Designing a minibinder against a Macrococcus bovicus DUF2750 protein

A tyrosine on a strand of the target sits at the heart of this site, with hydrophobic side chains beside it and acidic ones farther out. The target is a DUF2750 domain-containing protein from Macrococcus bovicus, and the binder is a 64-residue helical miniprotein. All structures and binding outcomes here are computed, not measured.

Target sequence: MIEKMTDEVPQLSQIIDVYKGGNKPKLGKWSFYPIKDKEFMKETALDLLEINKRNDYKDYFIIAHDKEESYLGISKKDGKLYCWCDWPEVEPQLMFENISELIAVYKRLPDYSSSNEQQSYLTEKLLQYEGLYYLFNPDIEYIAGNYSIEYFPQITFLYWDSEDKAKNYRKGNWDSFEIRYVERKEFIEMHLADFLDNDDYIGFNWKMDYEIDISPENFLNDF

Starting binder: SIFRQALVNLRKKFKKKKGRGMSKGKAREIERLLNRVADLLKEGDPDNDPEIISLIRQIRELLR

The tyrosine is Y142. The binder's first helix lies across it, while the third helix meets target D139, I140 and E141. Residues numbered up to 64 below belong to the binder, and higher numbers to the target. Each trial modifies the working design, the best so far.

Trial 1. V8I enlarges a first-helix valine touching target V90 and Y147, and R57Y replaces a third-helix arginine that forms a salt bridge and hydrogen bond with D139. The variant ranks far worse, with no reliable binding geometry. Crowding or lost charge pairing could be responsible, but the substitutions cannot be separated.

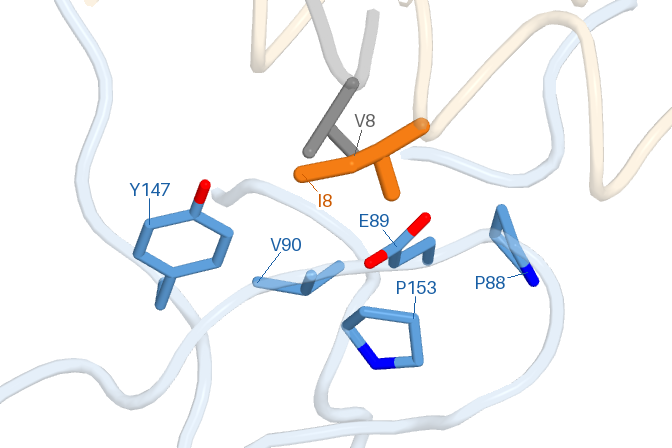
V8I near target V90 and Y147, with the old side chain gray, the new one orange and target residues blue. Only one of the repeated predictions is pictured each time, with dashes for its possible hydrogen bonds; the description keeps to bonds found in a majority of the models.

Trial 2. K16E reverses the charge of a first-helix lysine that rests against target D197 and pairs with D199. Predicted binding is much weaker, and the binder's placement becomes uncertain. These aspartates probably repel the glutamate.

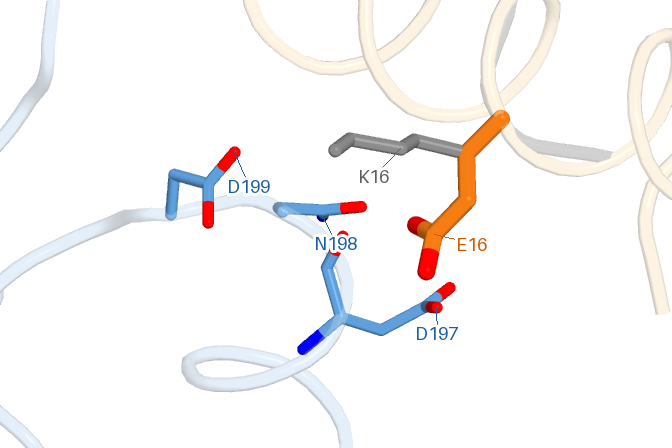
K16E, overlaid on the earlier pose, with target D197, N198 and D199.

Trial 3. A6W puts tryptophan where a first-helix alanine meets target Y142. It comes out far behind in the prediction, without a dependable docking arrangement. The space probably cannot hold an indole ring.

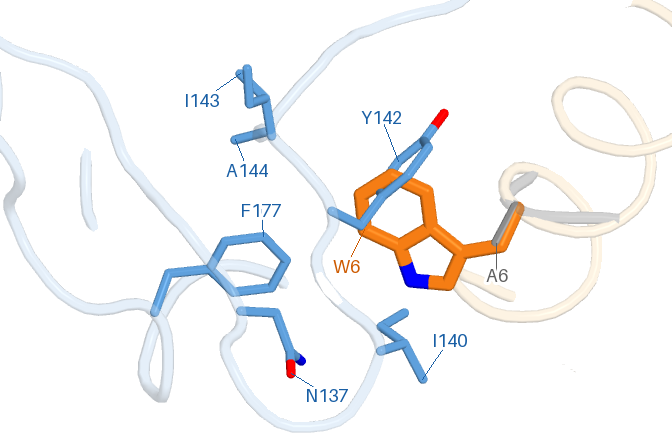
A6W, overlaid on the earlier pose, with target I140, Y142 and F177.

Trial 4. I2M changes an isoleucine nestled among target I140, Y142, W174 and F177 at the start of the first helix. The variant ranks much worse and cannot be placed with confidence. This hydrophobic cluster may prefer a compact, branched side chain to a flexible one.

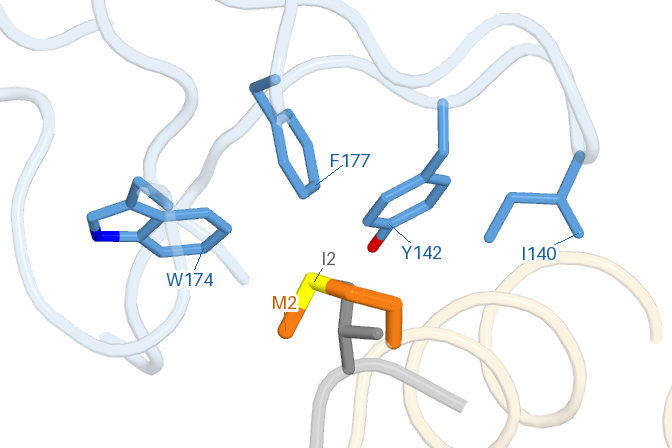
I2M with target I140, Y142, W174 and F177.

Trial 5. N9A trims a first-helix asparagine lying against target Y142. The modelled interaction gets much weaker, leaving no trustworthy complex. Alanine is probably too small to cover the surface here.

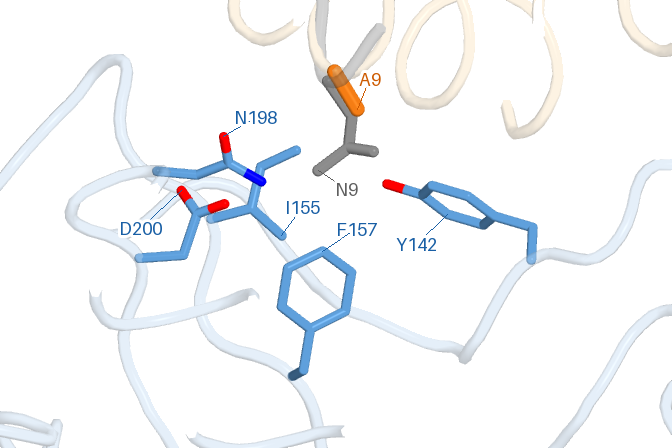
N9A with target Y142, I155 and F157.

Trial 6. N9W puts a large aromatic at the same position beside Y142. It ranks better and becomes the working design. Tryptophan contacts Y142, I155 and F157 and hydrogen-bonds to D200 and, through a backbone interaction, N198. Binder K13 also gains a backbone hydrogen bond with N198, and R60 a salt bridge to E141. The indole likely fills hydrophobic space that smaller residues leave open.

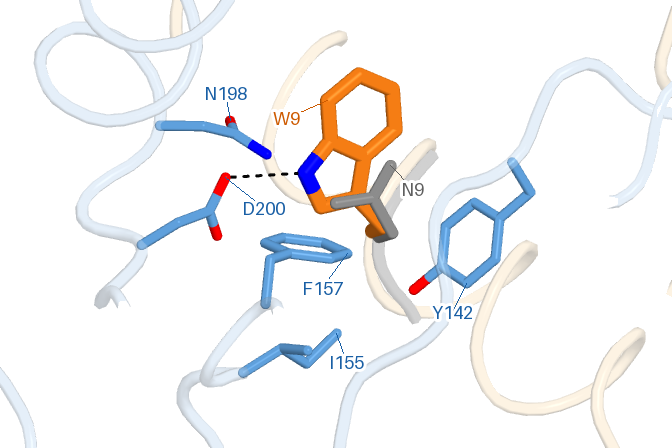
N9W with target Y142, I155, F157, N198 and D200.

Trial 7. A6I enlarges the alanine against target Y142, while R60F replaces the third-helix arginine paired with E141. Together they fall far behind in the prediction. I6 reaches I140 as well as Y142, but F60 only grazes I140 and loses the bonds to E141. Either crowding at position 6 or that loss could explain it.

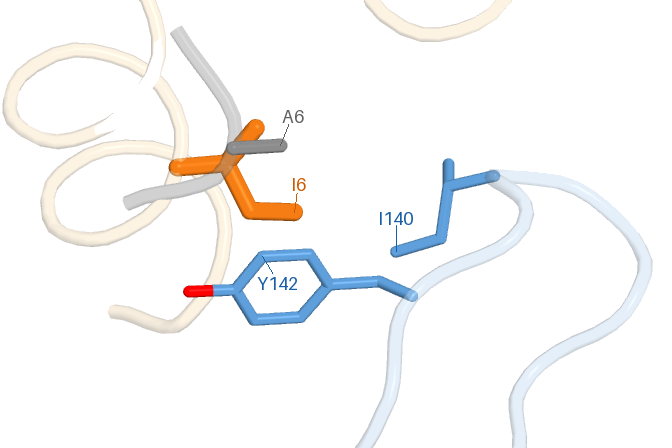
A6I with target I140 and Y142.

Trial 8. Q5E alters a first-helix glutamine that touches target Y142, Y147 and I155 and hydrogen-bonds to Y142 and the G145 backbone. The variant is predicted to bind more weakly. Glutamate retains these contacts except the G145 bond, probably because it lacks the amide NH₂ needed to donate to a backbone carbonyl.

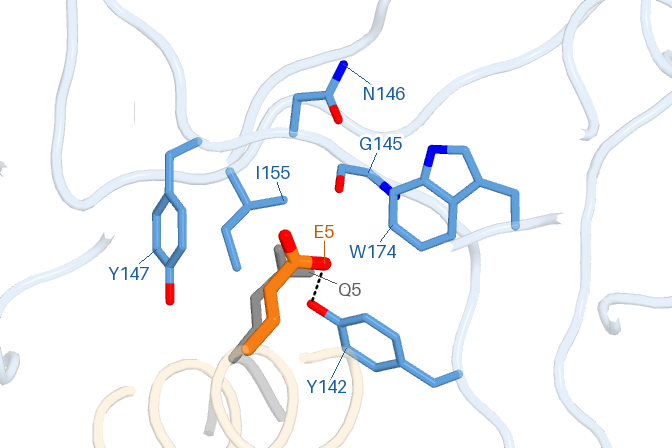
Q5E with target Y142, G145, Y147 and I155.

Trial 9. F3L, V8L and I53N change residues touching, respectively, target I140, P88 and V90, and D139 and I140. The combination ranks worse. L3 keeps I140, but L8 loses P88 and N53 loses D139. Thinner packing is a plausible cause, though no single substitution can be blamed.

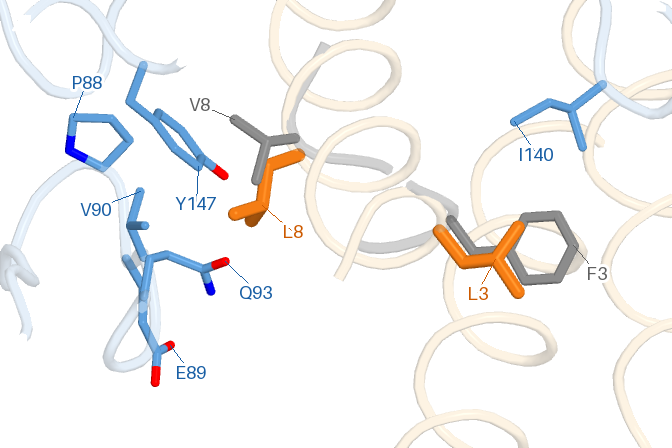
V8L and F3L with target P88, V90 and I140.

Trial 10. R11K changes a first-helix arginine that brushes target E89, and R57F replaces the arginine hydrogen-bonded to the D139 backbone. The modelled interaction gets much weaker. K11 remains marginal, while F57 has no lasting contact. The lost hydrogen bond is the likelier cause, although it is not isolated.

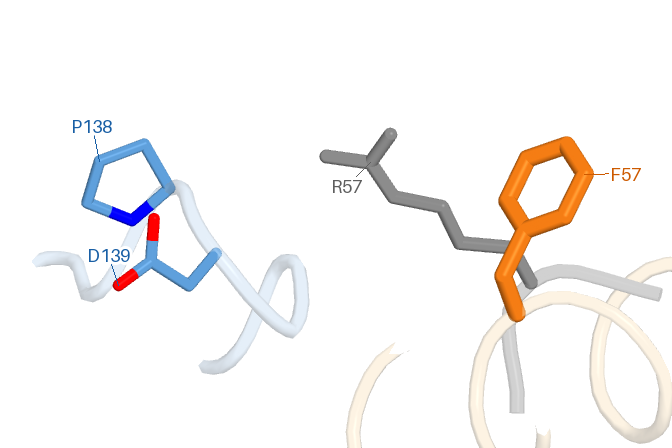
R57F with target P138 and D139.

Trial 11. F3Y adds a hydroxyl to the ring against target I140, and R57Q shortens the side chain bonded to D139. The prediction is about level, and the working design stays. Y3 still touches I140, and Q57 keeps the backbone hydrogen bond, suggesting that a donor matters more here than positive charge.

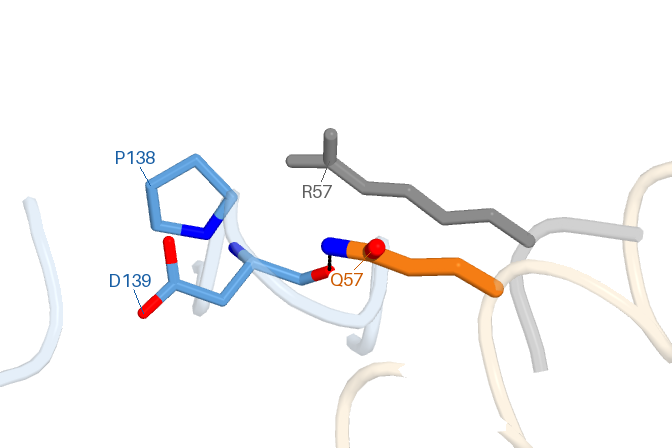
R57Q with target P138 and D139.

Trial 12. R4M replaces the first-helix arginine paired with target E91, Q5M the glutamine bonded to Y142 and G145, and R57Y the arginine bonded to D139. This variant ranks far worse. M4 shifts to Q93, M5 keeps only packing contacts, and Y57 merely skims E141. All three give up polar interactions, so the penalty may be shared.

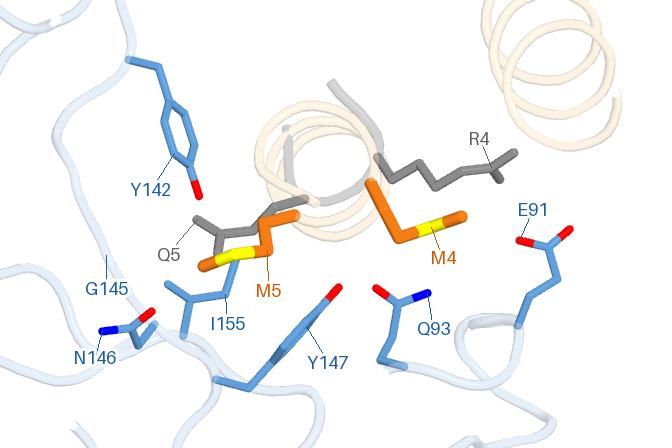
Q5M and R4M with target E91, Q93, Y142 and G145.

Trial 13. Q5N shortens the glutamine bonded to target Y142 and G145, K13H replaces a first-helix lysine paired with D194, and R57D puts an acid beside D139. The result lands far behind in the prediction, with no credible placement. Shorter reach, lost charge pairing and repulsion are all possible reasons.

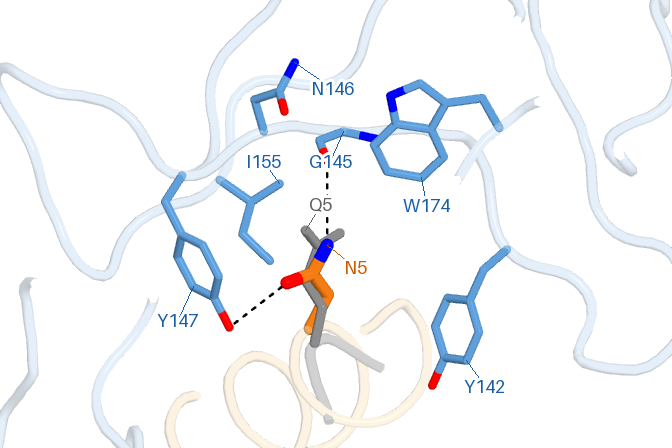
Q5N with target Y142, G145 and Y147.

Trial 14. Q5F exchanges that same hydrogen-bonding glutamine for an aromatic ring. Predicted binding is much weaker. F5 touches Y142, G145, N146, Y147 and I155 but forms no hydrogen bonds, and binder I2 loses Y142 and W174. Broader packing apparently cannot replace the amide.

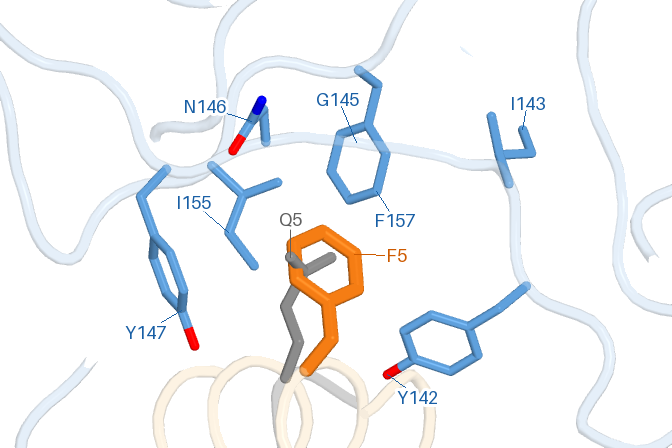
Q5F with target Y142, G145, N146, Y147 and I155.

Trial 15. K15R and K42P change lysines in the first and second helices that just reach target W87 and E89, respectively, and R60F replaces the partner of E141. The set ranks worse. R15 gains P88, P42 has no stable contact, and F60 sits only loosely near E141. That poor fit may contribute, as may proline disturbing its helix.

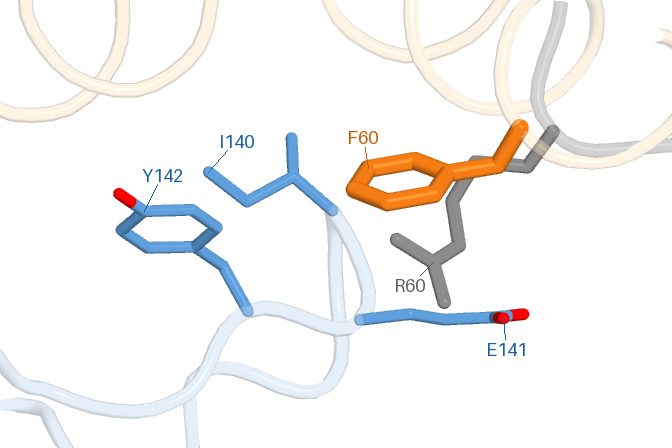
R60F with target I140, E141 and Y142.

Trial 16. K12R lengthens a first-helix lysine bonded to target Q154, N198 and D200, while L63F changes a third-helix leucine with no persistent target contact. The pair comes out ahead in the prediction, and both enter the working design. R12 keeps the N198 backbone bond and D200 salt bridge, and now lies against P88 and Q154, though without the Q154 hydrogen bond. F63 stays off the interface. Arginine's reach is the likelier explanation, but an indirect effect of F63 remains possible.

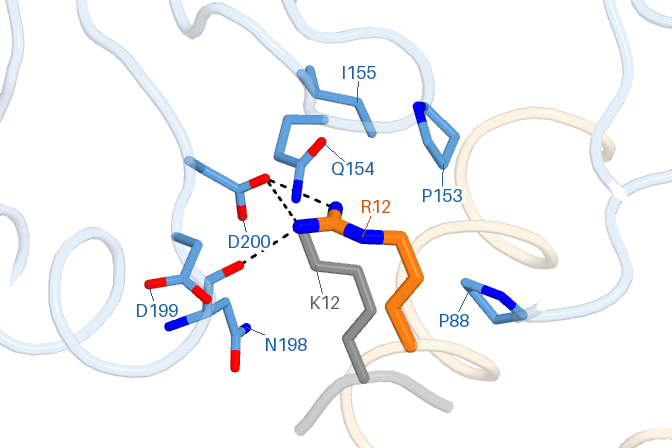
K12R with target P88, Q154, N198 and D200.

Trial 17. I2V shortens the residue against target W174 and F177, V8H replaces the valine against V90 and Y147, and R60L removes the arginine paired with E141. The modelled interaction gets stronger, and all three are kept. V2 adds N173, H8 hydrogen-bonds to E91 and Y147, and L60 still touches E141 without a salt bridge. Binder R12 also gains a hydrogen bond to Q154. Histidine's polar ring plausibly suits its neighbours, but the credit belongs to the combination.

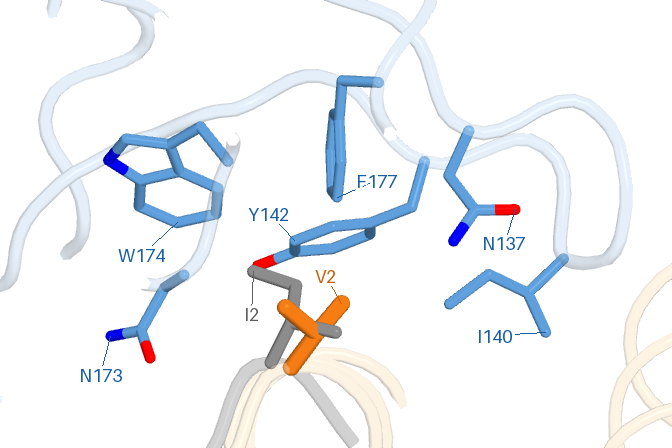
I2V with target N173, W174 and F177.

This last variant is the best overall, carrying I2V, V8H, N9W, K12R, R60L and L63F. It ranks far better than the start and has a confidently predicted interface.

Final binder: SVFRQALHWLRRKFKKKKGRGMSKGKAREIERLLNRVADLLKEGDPDNDPEIISLIRQILELFR

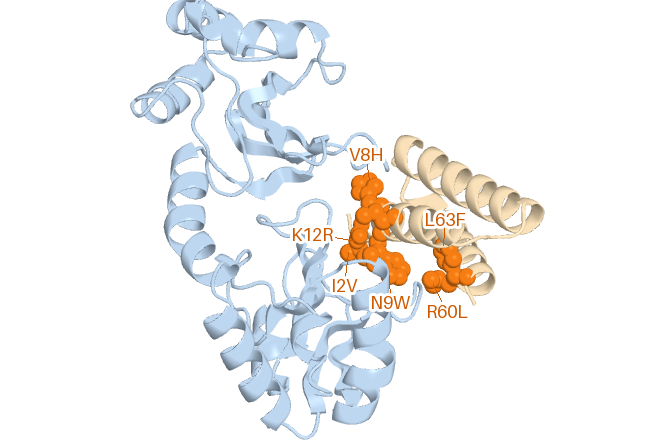
The final complex, with the target pale blue, the binder pale orange and the side chains that differ from the start as orange spheres.

The predictions favor a first helix closely fitted around target Y142. The clearest single-substitution evidence supports glutamine at binder position 5, bonding to Y142 and the G145 backbone, and tryptophan at 9, covering Y142, I155 and F157. Position 6 appears to need a small residue, and position 2 a compact, branched hydrophobe against W174 and F177. Histidine at 8, supported only in combination, supplies hydrogen bonds to E91 and Y147.

Around this core, the predictions favor positive side chains at 4, 12, 13 and 16, facing target E91, D200, D194 and D199. On the third helix, position 57 seems to need a donor, arginine or glutamine, for the D139 backbone, while 60 accepts leucine. They argue against an acid at 16, bulk at 6, methionine at 2, alanine at 9 and replacing Q5, and, less directly, against aromatics at 57 or 60.